A binder for the pyridoxamine 5'-phosphate oxidase putative domain-containing protein from Betaproteobacteria faced a problem of mixed chemistry. The site spread across strands, helices and loops, with nonpolar side chains lying among hydroxyls, amides and arginines. Covering the oily groups risked taking water from their polar neighbors without offering a partner in return.

The target sequence was: MIAASRPPTPAPLEQPSPPLLTPAHLAMMDGGVSVIASSCGPDLTPSVMRAVGSLVQAQGRHITVYVCRSQAAQLLGDVARSGRLAVVFSQPSSHKTVQLKTRGARLREAREDDAPALQRYLRGMERELTQIGFGPRYARAMLAHRLDDVVAIEFEPELAFDQTPGSKAGQPIAGTP

The starting binder, a 75-residue miniprotein, was: SILARLTLLLQALAKMIKDPEDAEEARKAFKEAALAYIFIGDLTEEEYKEKVKKAKKVFKKLMKKHKPDDFEDDD

All structures and binding effects described here were computed, not measured. The binder met the site mainly with its first two helices, and each step edited the current lead, initially this starting design.

Predicted binding by the R5K variant trailed that of the current lead. In the first helix, Arg5 had hydrogen-bonded to the backbone of target Pro92 and rested against His95 and Ile132; lysine touched only Phe134. The binder's Leu8 also lost target Ser34 and Met125, so the cost may have extended beyond the edited residue.

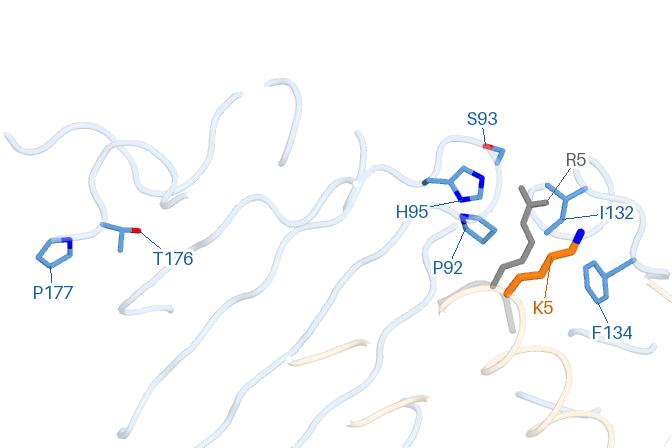
R5K near target Pro92, His95, Ile132 and Phe134, with the old side chain gray, the new one orange and target residues blue. The close-ups each come from a single predicted structure, whose polar contacts are dashed; the text counts only contacts that most of the models share.

When L8W was modeled, the complex was essentially unaffected, and the edit was not kept. The larger ring in the first helix retained target Ser34, Arg50, Met125 and Met142 and exchanged Pro92 for Leu129. This largely nonpolar patch apparently accepted extra bulk without rewarding it.

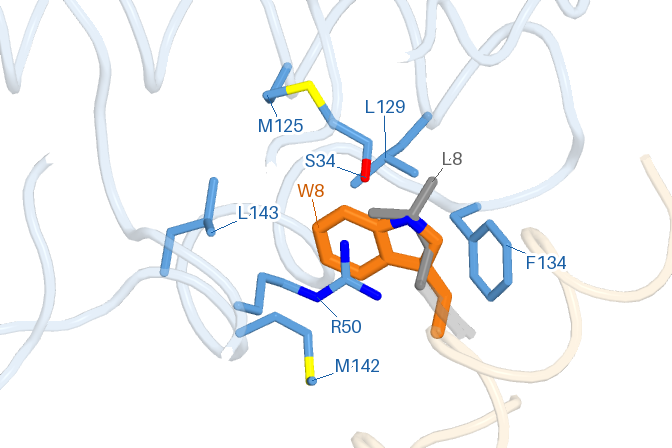
L8W among target Ser34, Arg50, Met125, Leu129 and Met142.

Once A12V/M16R/E72Q was in the sequence, predicted affinity was far lower. The pose shifted. Valine added target Met142 to alanine's contact with Tyr138, but arginine only grazed Ala141, where the binder's Met16 had lain against Arg137, Tyr138 and Ala141. Crowding or lost nonpolar cover along the first helix could have been responsible.

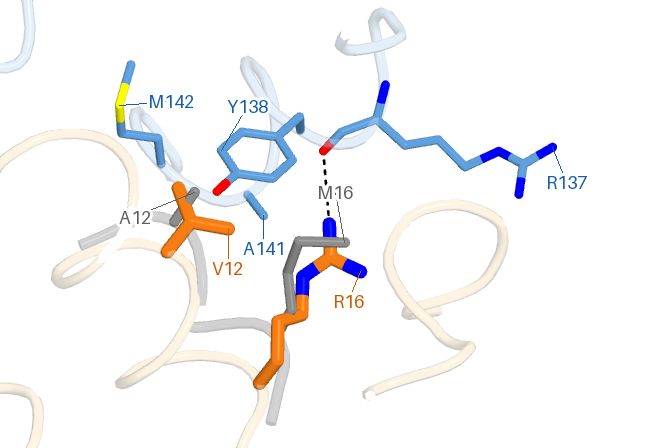
A12V and M16R beside target Arg137, Tyr138, Ala141 and Met142.

Upon T7S, the complex was predicted to form more readily, and this variant became the current lead. Serine kept the hydrogen bond to target Arg50 but gave up threonine's packing on Ile36, while the binder's Leu8 reached target Leu129. Removing the methyl group may have let the first helix settle differently.

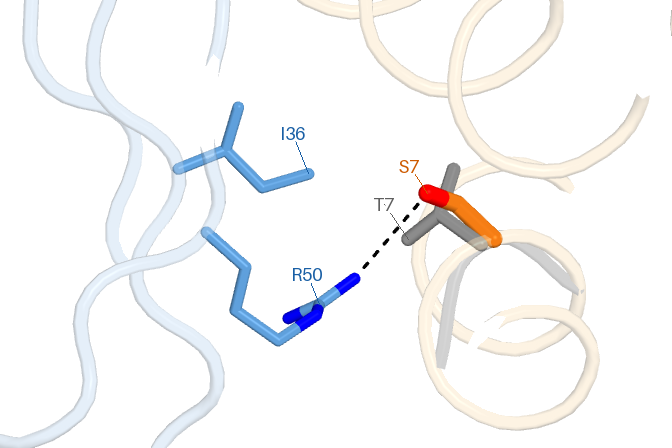
T7S beside target Ile36 and Arg50.

The sequence containing A12K/P68I/F71N was predicted to bind far more loosely. The binder adopted a different pose, with no edited residue in steady contact. Previously its Ala12 had met target Tyr138, and Phe71, in its tail, had engaged Arg137. A long, charged lysine plausibly fitted poorly in alanine's place, though the tail edits could also have contributed.

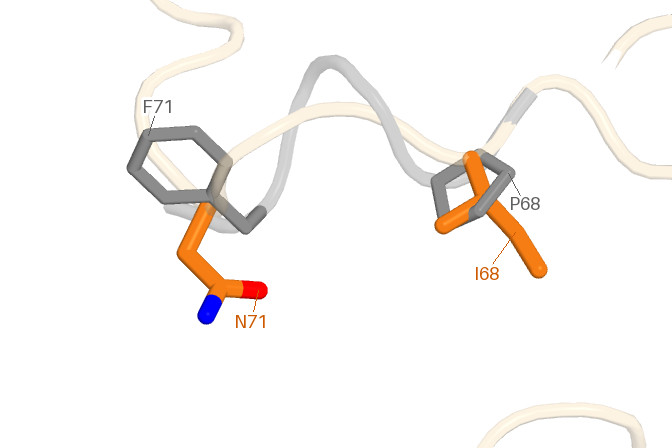
P68I and F71N, with the old binder laid onto the new pose and no target residue near enough to draw.

Computed binding by the R5E/L13K/K15Q variant fell far behind that of the current lead. Glutamate still touched target His95 but lost Ile132 and both of arginine's hydrogen-bond partners, Pro92 and His95. A carboxylate cannot donate to a backbone carbonyl. The other edits scarcely altered their own contacts, which suggested, without proving, that the charge reversal was costly.

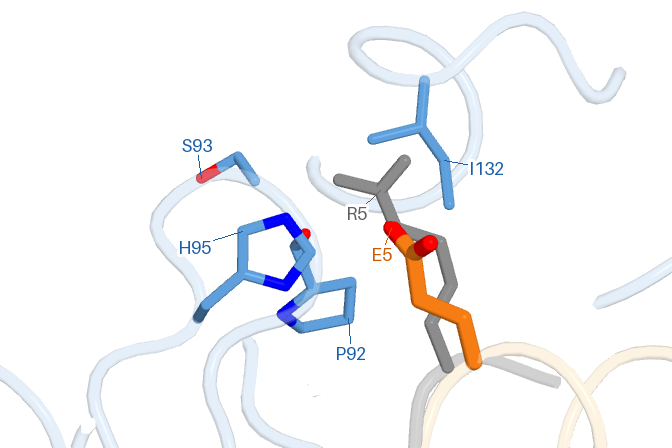
R5E near target Pro92, Ser93, His95 and Ile132.

When L35Q was modeled, the complex was destabilized. In the second helix, leucine had covered target Pro46 and Val48, whereas glutamine kept only Val48. These nonpolar strand residues offered an amide no side-chain partner, which probably explained the loss.

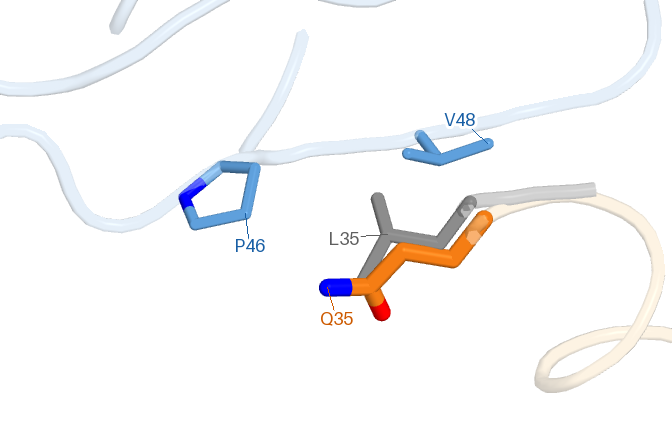
L35Q beside target Pro46 and Val48.

With M16I/A34I/I38L in the sequence, expected affinity was much lower. Ile16 retained only target Tyr138, while Ile34 added Val48 to its Ile36 contact. Leu38, in the second helix, lost isoleucine's packing on target Ile36 and Ser38 and its backbone hydrogen bond to Gln99. All three edits preserved nonpolar character, so shape was the likely difficulty.

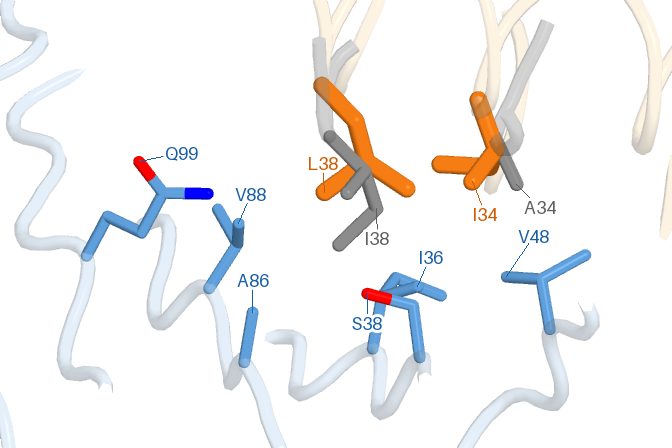
A34I and I38L near target Ile36, Ser38, Val48 and Gln99.

Upon R5Y/S7E/M63W, the modeled complex formed far less readily. No reliable pose emerged, so the new contacts could not be read. The edits removed two hydrogen-bonding side chains from the first helix, including the partner of target Arg50, and enlarged a third-helix residue that had only brushed target Phe134 and Tyr138.

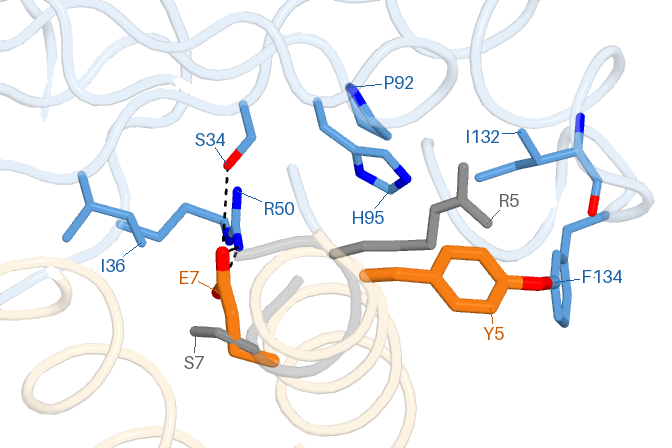
R5Y and S7E near target Arg50, Pro92, His95 and Ile132.

The sequence containing A4V/Q11D/Y37E was predicted to bind far more tightly and became the current lead. In the first helix, valine packed against target Ser90, which alanine had only skimmed, and aspartate replaced glutamine's hydrogen bond to Arg50 with a salt bridge. In the second, Glu37 surrendered tyrosine's contacts with target Val88 and Thr97, retaining only glancing ones. Charge pairing was an attractive explanation, but no edit was tested alone.

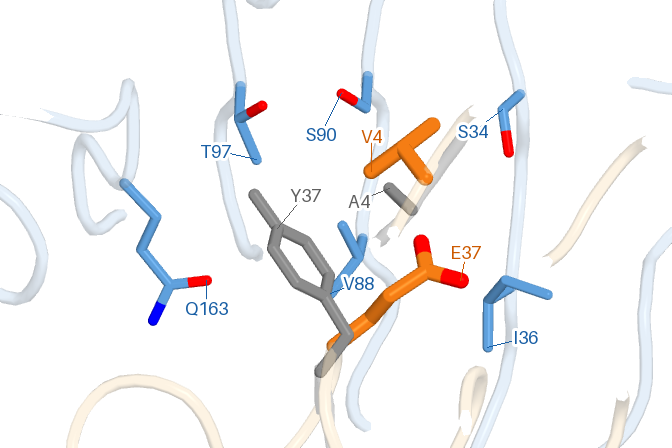
A4V and Y37E near target Val88, Ser90, Thr97 and Gln163.

Predicted binding by the K15R/A34T/F71L variant trailed the current lead by a wide margin. Arg15 kept lysine's partners, target Gln71, Ala141 and Met142; Thr34 still met Ile36 and Val48; and Leu71 traded packing on Arg137 for a backbone hydrogen bond. These contacts explained little, although the binder's Ser7 lost its bond to target Arg50.

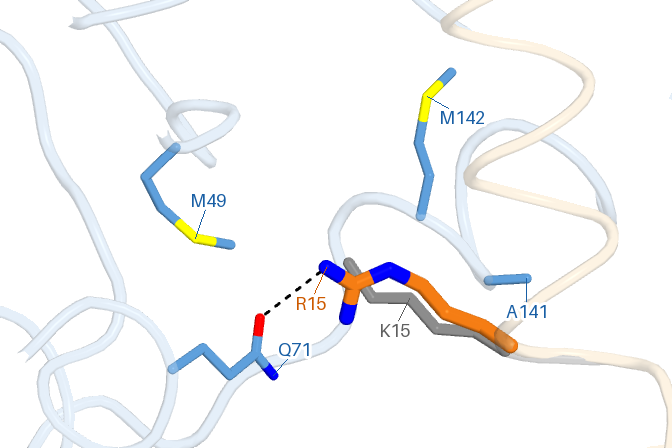
K15R beside target Gln71, Ala141 and Met142.

When I38V was modeled, stability hardly changed, and the current lead stood. Valine lost target Ile36 and Ala86 but kept Ser38 and the backbone hydrogen bond to Gln99. A smaller, similarly branched nonpolar side chain seemed sufficient.

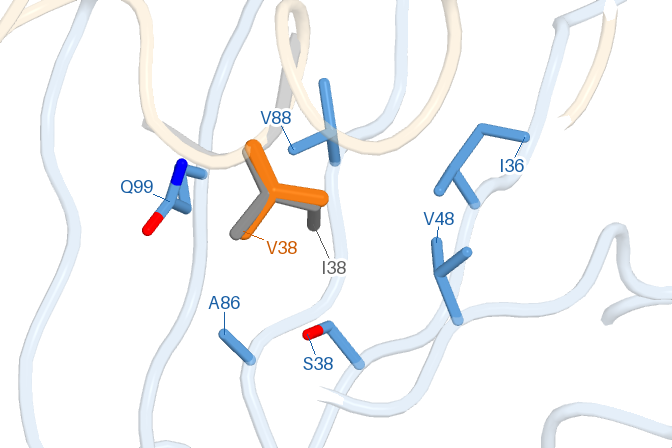
I38V near target Ile36, Ser38, Ala86 and Gln99.

Once R5I was in the sequence, predicted affinity was about the same, and the edit was not adopted. Isoleucine kept target Ile132 but lost arginine's hydrogen bonds to Pro92, Ser93 and His95. In this background those bonds apparently added little, perhaps because water competed for the same groups.

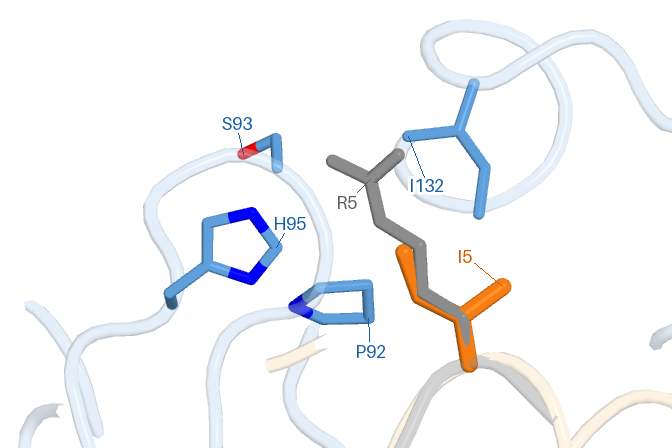
R5I near target Pro92, Ser93, His95 and Ile132.

Upon V4A/I38K/D74M, the complex was expected to form much less readily. Alanine withdrew from target Ser90, and Met74 in the tail made no lasting contact. Lys38 hydrogen-bonded to target Ser38 but lost Ile36 and Ala86. Since valine had shed the same contacts harmlessly, the added charge or the loss of Val4 was a likelier cause.

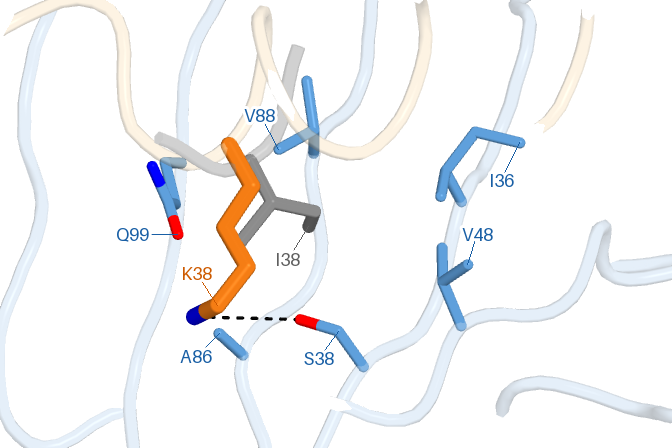
I38K near target Ile36, Ser38, Ala86 and Gln99.

The sequence containing R5K/L8M/P68F bound with roughly unchanged tightness in the model and was not retained. Lysine kept only target Ile132, methionine exchanged Met125 for Leu129, and Phe68 remained peripheral. Unlike R5K in the starting design, this combination carried no evident penalty, so the value of the binder's Arg5 seemed to depend on context.

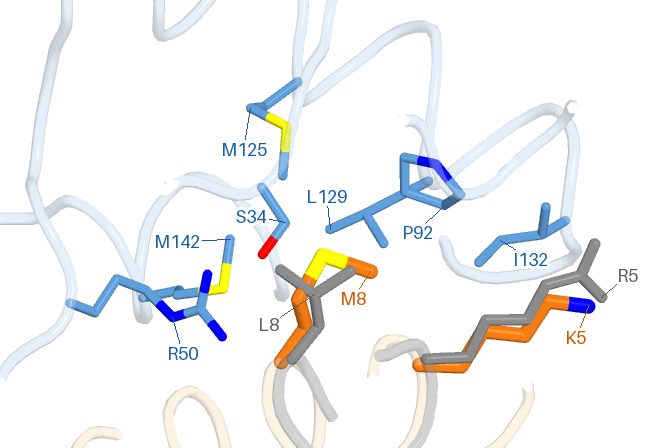
R5K and L8M near target Pro92, Met125, Leu129 and Ile132.

Computed binding by the S1E/R5Y/A34M variant lagged far behind the current lead. Glu1 lost serine's backbone bond to target His95, and Tyr5 retained only Ile132. Met34 reached beyond target Ile36 and Val48 to Met49 and Arg50, while the binder's Phe30 lost Ile36. Methionine's wider reach may therefore have reflected crowding.

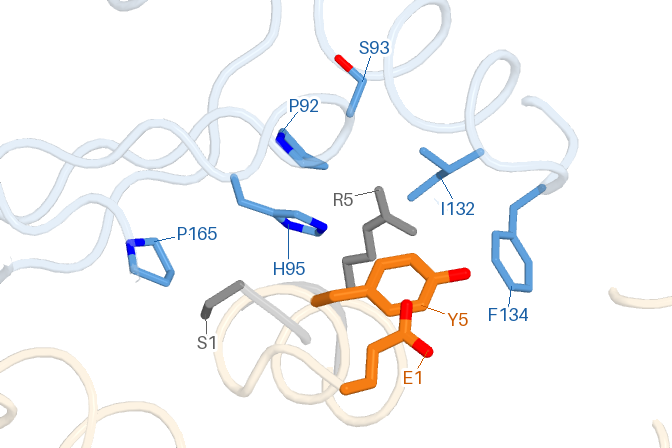
S1E and R5Y near target Pro92, His95 and Ile132.

When D11I/I38T/D73I was modeled, the complex was strongly destabilized. Ile11 kept target Met142 but could not pair with Arg50. Thr38 preserved only the backbone bond to target Gln99, and Ile73 lost a faint tail contact with Arg137. Both the missing salt bridge and the lost packing were plausible causes.

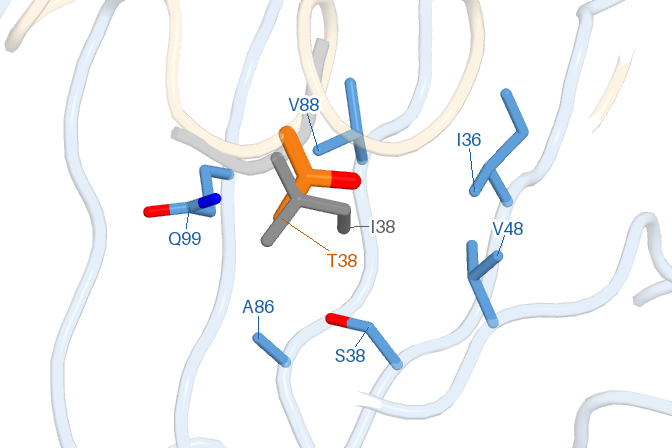
I38T near target Ile36, Ser38, Ala86 and Gln99.

The best design overall carried A4V/T7S/Q11D/Y37E and was predicted, with a confident interface, to bind far better than the start: SILVRLSLLLDALAKMIKDPEDAEEARKAFKEAALAEIFIGDLTEEEYKEKVKKAKKVFKKLMKKHKPDDFEDDD

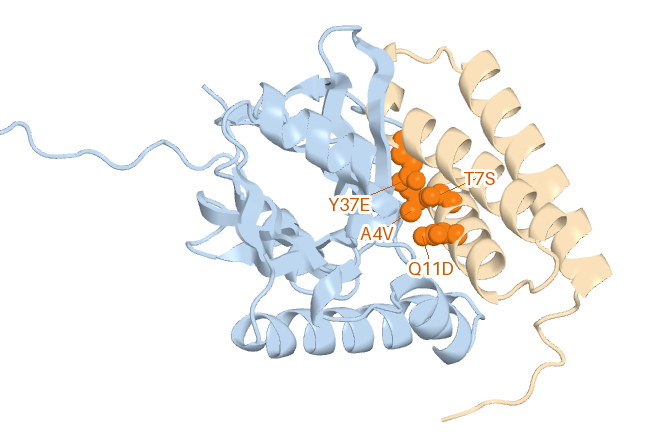
The final complex, with the target pale blue, the binder pale orange and side chains differing from the start as orange spheres.

The predictions favored a binder that met target Arg50 with a small hydroxyl at position 7 and a carboxylate at 11, and covered target Ser90 with valine at 4. The support for Asp11 and Val4 came only from combined edits, including Y37E. Nonpolar side chains carried much of the remaining interface: leucine or a larger residue at 8, Met16 against target Tyr138 and Ala141, Leu35 over target Pro46 and Val48, and isoleucine or valine at 38. Arginine at 5 suited the target loop around Pro92 but was sometimes replaceable.

The models disfavored glutamine at binder position 35. Less certainly, because other edits accompanied them, they argued against enlarging Ala12 or Ala34, replacing Lys15, Met16 or Phe71, placing glutamate or tyrosine at 5, and putting leucine or a polar side chain at 38.